The target was a polyketide cyclase/dehydrase from Lactobacillaceae.

Target sequence: MDKKLFTNIVMVNAGADEVKRILSNPQRMLQWIPEITTVDQGDNGFIVKRNGAALNQSELIQVETSDNEITYISTEGRLEYRLAFSLRTENEQTVIQEDLYLPDDADRHLPVTLLAPIAKHAFHTNLINLAAVVEMLTSEKG

Starting minibinder sequence: SEEEEDRKFIKTIVKVVKKFLKYVERRLRREGKRALKSIKEEYELLYFILGGKYKVYIDIKKKEVRVERN

All structures and binding outcomes described here were computed, not measured.

## Trial 1: F9→Y

The replacement F9→Y, in the binder's first helix, was predicted to be tolerated, with no clear change from the starting design. Phenylalanine lay against target residues I118 and H121, and tyrosine kept both contacts, as might be expected of a side chain with the same aromatic ring. Elsewhere, binder E42 lost its packing against target L110. The starting sequence remained the working design.

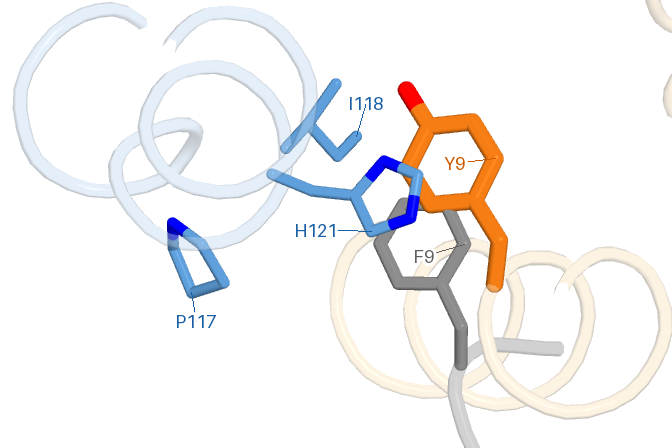
F9→Y is shown with the old side chain in gray, the new one in orange, and target residues P117, I118 and H121 in blue. Only one of the repeated predictions is pictured each time, with dashes for its possible hydrogen bonds; the text goes by what most predictions agree on, which may be fewer bonds.

## Trial 2: F20→L

Further along the first helix, F20→L left predicted binding about the same. The phenylalanine had rested on L110 in a target loop, whereas leucine met L114 in the adjoining helix. One hydrophobic contact thus gave way to another, which may explain why the ring could be spared. The working design kept F20.

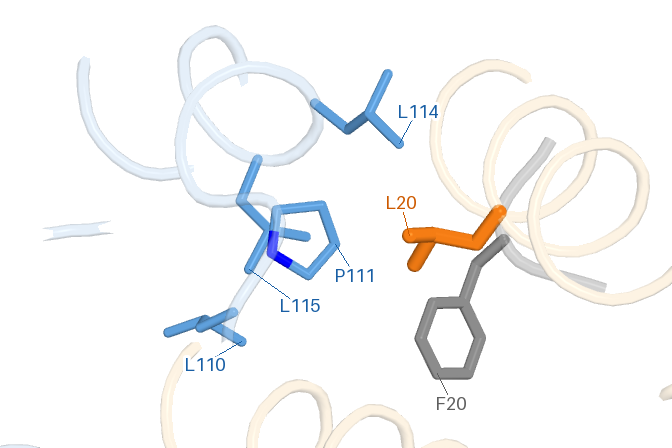
F20→L is shown beside target residues L110, P111, L114 and L115.

## Trial 3: F9→L

F9→L produced a predicted loss. The variant could not be placed reliably on the target, so there were no new contacts to compare with those of phenylalanine at target I118 and H121. Since leucine is also hydrophobic, and tyrosine had been tolerated, the position probably needed the reach or flat face of an aromatic ring.

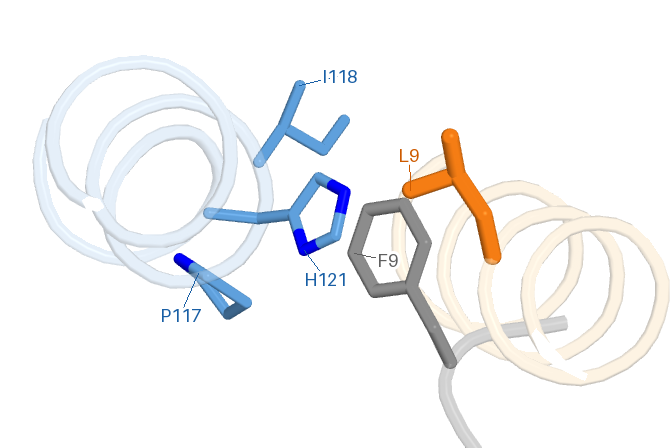
F9→L is shown with target residues P117, I118 and H121.

## Trial 4: R27→M

The first-helix replacement R27→M was predicted to be damaging. Arginine had lain against target H109, and the methionine variant gave no dependable model of the complex. Methionine retains a long, flexible chain but lacks the charged, hydrogen-bonding tip. That tip may have mattered, although no salt bridge or hydrogen bond to the target was present to support this reading.

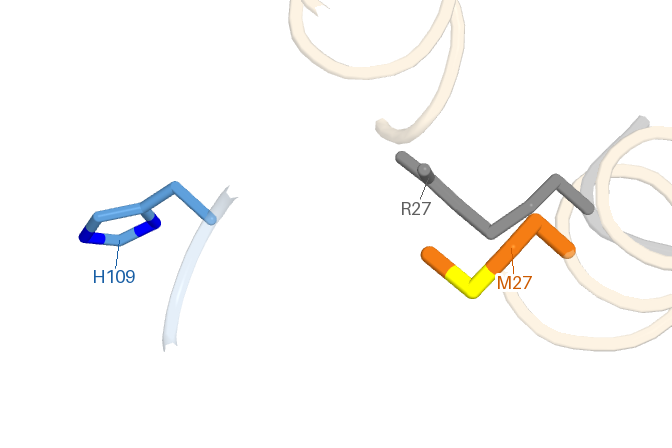
R27→M is shown next to target residue H109.

## Trial 5: E42→S

In the binder's second helix, E42→S brought a predicted gain. Glutamate had contacted target H109 and L110 and formed a hydrogen bond to the L110 backbone. Serine instead sat against target P111, which binder F20 now also reached. A small, uncharged side chain may have let this loop settle more favorably against the binder, even at the cost of a hydrogen bond. The variant became the working design.

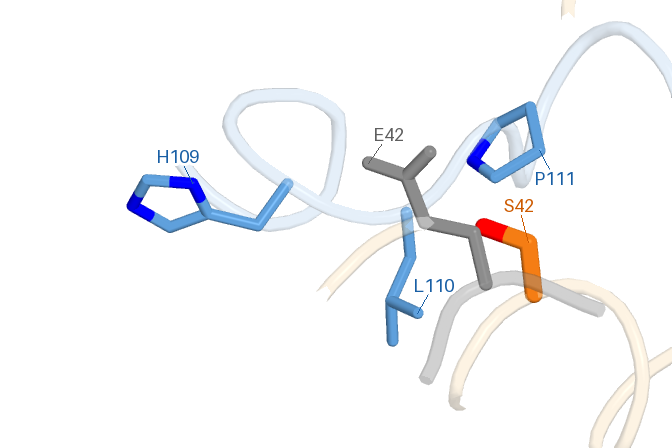
E42→S is shown with target loop residues H109, L110 and P111.

## Trial 6: F9→T

A large predicted loss followed from F9→T. Where phenylalanine had covered target I118 and H121, the threonine variant had no trustworthy bound arrangement. Threonine is short, polar and branched at its β-carbon, making it a poor substitute for a broad ring on a helix. The result agreed with the aromatic preference inferred earlier, and the replacement was not retained.

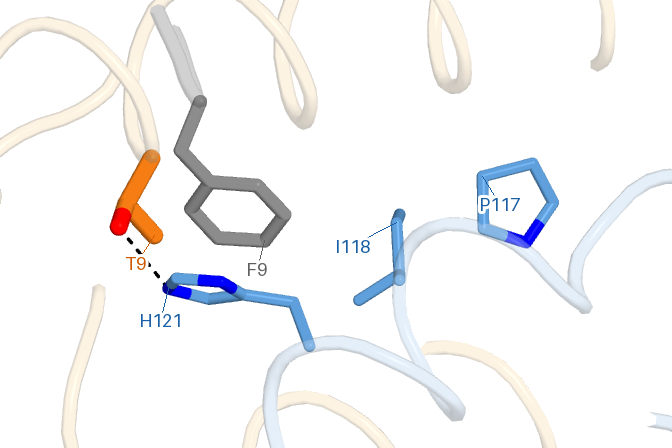
F9→T is shown near target residues P117, I118 and H121.

## Trial 7: S38→T

S38→T, in the second helix, was predicted to be neutral. Serine had rested against target H109, while threonine only grazed it. Both residues are small and carry a hydroxyl, and the lack of any clear effect suggested that close contact here contributed little. Serine stayed in the working design.

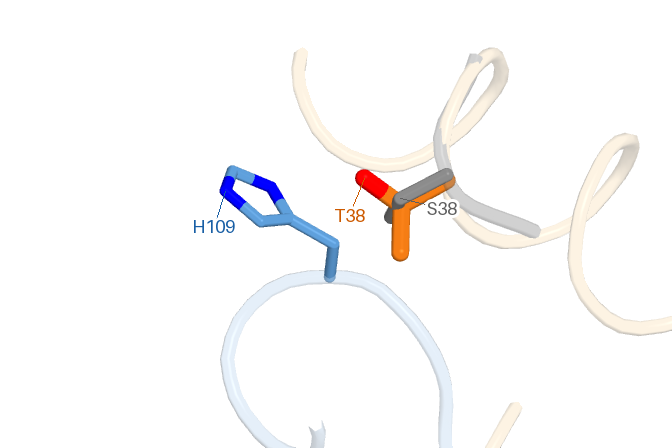
S38→T is shown alongside target residue H109.

## Trial 8: S42→F

S42→F was predicted to be tolerated, ranking about level with the working design. The serine contact with target P111 was exchanged for a phenylalanine contact with target L115, and binder E41 came to lie against target L110. The position could evidently accommodate a large nonpolar ring in this model, perhaps because the new packing offset what was lost. With no advantage predicted, S42 was kept.

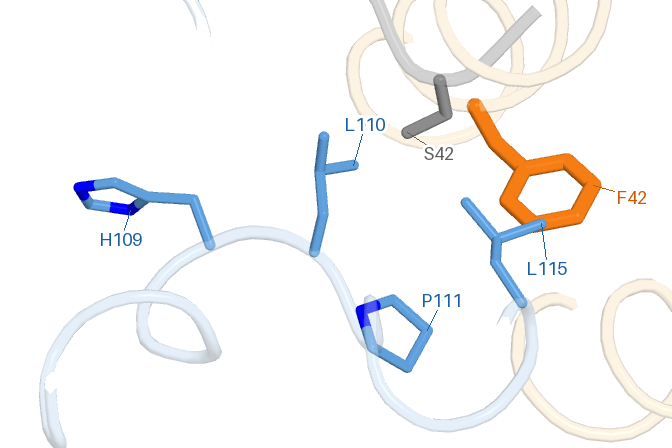
S42→F is shown among target residues H109, L110, P111 and L115.

## Trial 9: T12→Y

In the first helix, T12→Y was predicted to be severely damaging. Threonine had made only glancing contact with target P117, and with tyrosine the complex could no longer be modelled with confidence. One possibility is that the ring had too little room beside the target helix. A lightly engaged residue does not necessarily mark an empty space that a larger one could fill.

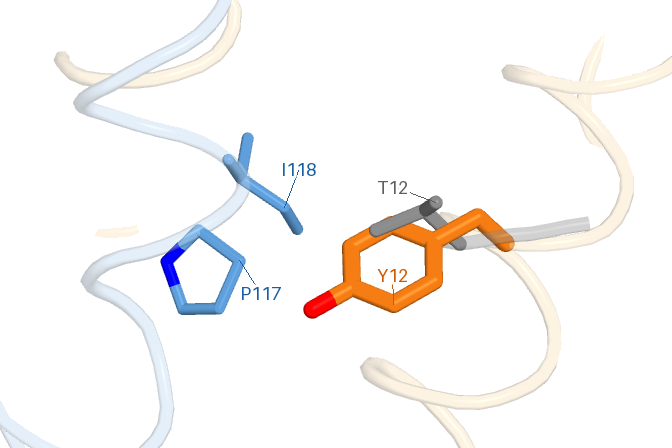
T12→Y is shown with target residues P117 and I118.

## Trial 10: V16→I

Predicted binding was essentially unchanged by V16→I. At this first-helix position, both valine and isoleucine met target L115, P117 and I118, consistent with their similar branched, hydrophobic shapes. Elsewhere, binder E41 gained a salt bridge to target R78 and binder F48 reached target R50, while binder Y47 left target A53. These shifts brought no net benefit, and valine was retained.

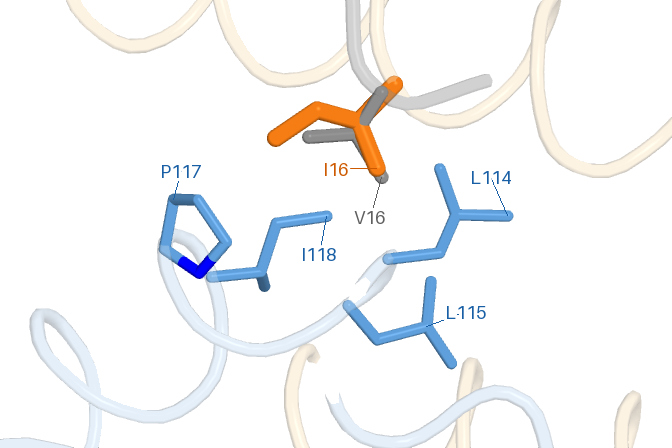
V16→I is shown against target residues L114, L115, P117 and I118.

## Trial 11: F9→Y with S42 present

F9→Y, now made in the working design that carried S42, gave a large predicted gain. Tyrosine contacted target I118 and H121 just as phenylalanine had, and the contact changes lay elsewhere. Binder V16 gained target L114, binder E41 formed a salt bridge with target R78, and binder F48 reached target E35. Meanwhile, binder L45 and F48 lost target L55, and binder Y47 lost target A53.

The local contacts did not explain the gain, and the same salt bridge had appeared without benefit in trial 10. Because F9→Y had been neutral alongside E42, its value appeared to depend on the rest of the binder. Y9 was carried forward together with S42.

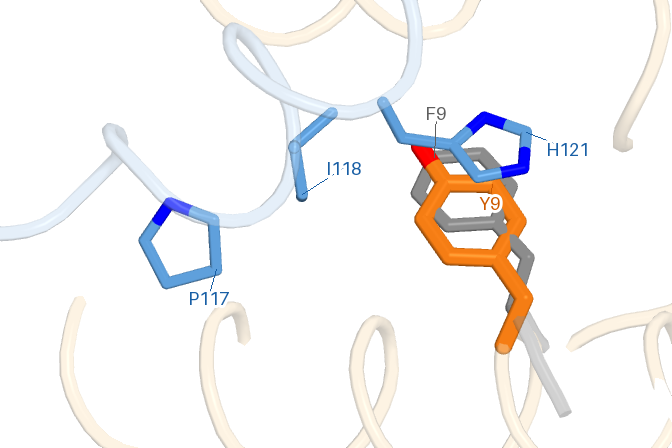
F9→Y is shown again with target residues P117, I118 and H121.

## Trial 12: L46→E

The second-helix replacement L46→E caused a large predicted loss. Leucine had made a hydrophobic contact with target L115, whereas the glutamate variant yielded no reliable binding mode. A carboxylate pressed against a leucine would give up water without gaining a polar partner, which offers a plausible reason for the loss.

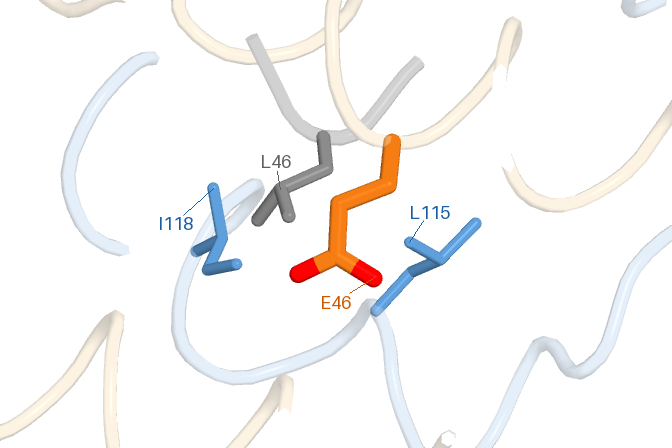
L46→E is shown beside target residues L115 and I118.

## Trial 13: S42→M

S42→M was predicted to be strongly damaging. Methionine kept the serine's contact with target P111 and extended to L114 and L115. Binder L45 regained target L55, and binder Y47 and F48 met target A53. However, the binder-to-target contacts that had arrived with Y9 disappeared: V16 with L114, E41 with R78, and F48 with E35. Methionine may therefore have disturbed the wider arrangement while adding packing of its own. S42 remained in place.

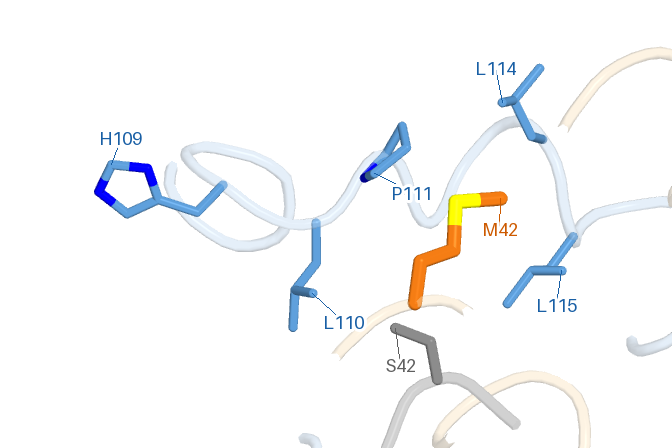
S42→M is shown with target residues H109, L110, P111, L114 and L115.

## Trial 14: V16→M

With V16→M, the predicted loss was large. Valine had nestled among target L114, L115, P117 and I118, but no credible placement emerged for the methionine variant. Given the earlier tolerance of isoleucine, this patch seemed to suit a compact, β-branched side chain better than a long, flexible one, although all of these residues are hydrophobic.

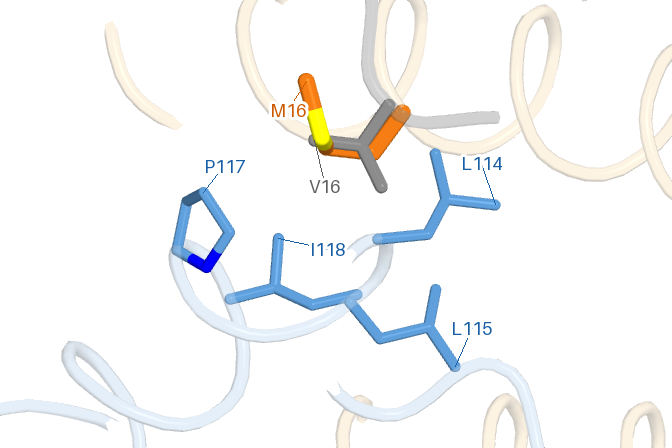
V16→M is shown among target residues L114, L115, P117 and I118.

## Trial 15: I49→L

I49→L, in the second helix, was predicted to be advantageous. Both isomers lay against target I118 and A119, and the only other change was that binder I13 lost contact with target I118. The contacts alone did not account for the gain. Leucine may have fitted the surface better, or helped through its greater tendency to form a helix. L49 joined Y9 and S42 in the working design.

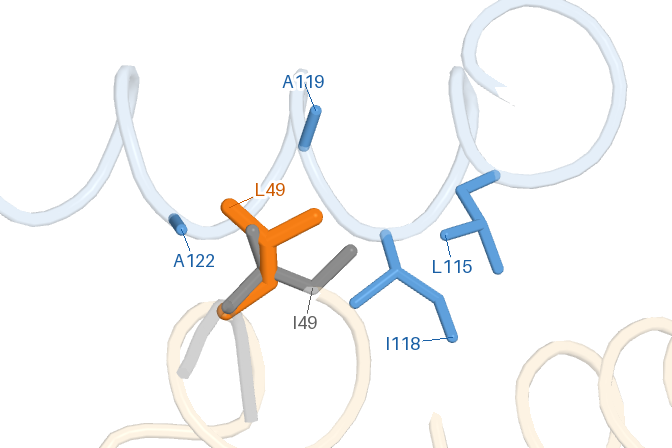
I49→L is shown with target residues L115, I118, A119 and A122.

## Trial 16: S42→W

S42→W resulted in a predicted loss. Serine had touched only target P111, whereas tryptophan spread over L110, P111, L114 and L115 and hydrogen-bonded to the P111 backbone. Binder S38 also gained a hydrogen bond to the backbone of target H109, and binder I13 and L49 reached target I118 and L115, respectively. Binder L50, however, lost target I118.

The added contacts did not translate into better predicted binding. Accommodating the indole may have compromised the fit elsewhere, though bulk alone was an incomplete explanation, since phenylalanine had been tolerated in an earlier working design. Serine was kept.

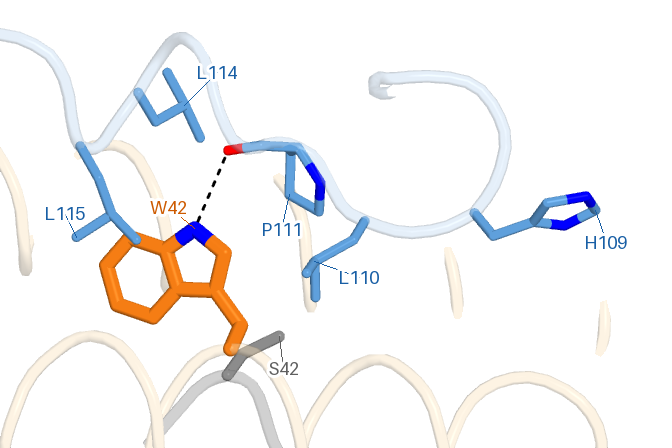
S42→W is shown beside target residues H109, L110, P111, L114 and L115.

## Trial 17: L50→M

The second-helix replacement L50→M was predicted to be damaging. Leucine had sat against target I118, which methionine merely brushed. Binder I13 regained contact with that residue, but binder E44 lost its salt bridge to target R78. Looser hydrophobic packing and the missing charge pair could each have contributed, and the replacement was not carried forward.

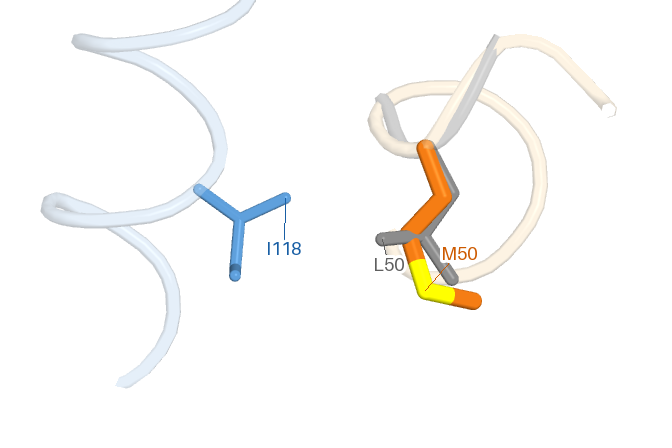
L50→M is shown next to target residue I118.

## The final design and the target's preferences

The highest-ranked variant in the series combined F9→Y, E42→S and I49→L. It showed a large predicted gain over the starting design, and its interface was modelled with confidence.

Final sequence: SEEEEDRKYIKTIVKVVKKFLKYVERRLRREGKRALKSIKESYELLYFLLGGKYKVYIDIKKKEVRVERN

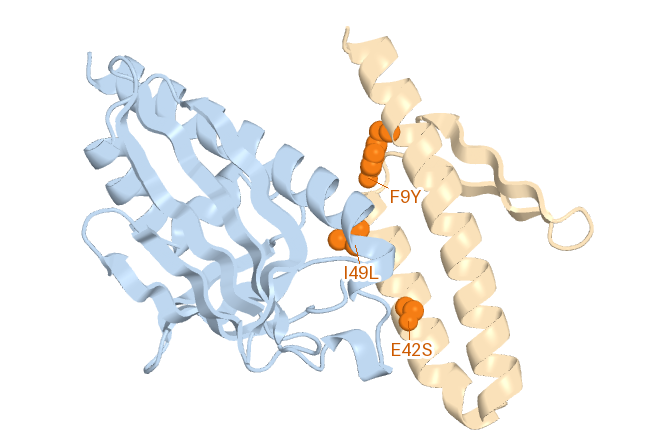
The whole final complex is shown with the target in pale blue, the binder in pale orange, and the side chains that differ from the start as orange spheres.

The predictions favored a binder that covered the hydrophobic target surface formed by P111, L114, L115, P117, I118 and A119. On the binder's first helix, this meant an aromatic residue at position 9 against target I118 and H121, preferably tyrosine once S42 was present, and valine or isoleucine at position 16. Binder K19, F20 and Y23 gathered around target L114, with leucine tolerated at position 20 in the starting design.

On the second helix, leucine was favored at position 46 against target L115 and at positions 49 and 50 against target I118. Serine suited position 42 beside target P111, and only phenylalanine matched it among the residues tried. Binder L45 and F48 extended the interface toward target L55 and A54, and binder E41 and E44 paired with target R78, although none of these binder positions was varied.

The predictions disfavored removing the ring at binder position 9, introducing tyrosine at 12 or tryptophan at 42, and placing glutamate at 42 or 46. Methionine was predicted to be damaging wherever it was tried, at positions 16, 27, 42 and 50. Overall, the models favored side chains whose shape suited the target's hydrophobic surface over those that simply touched more of it.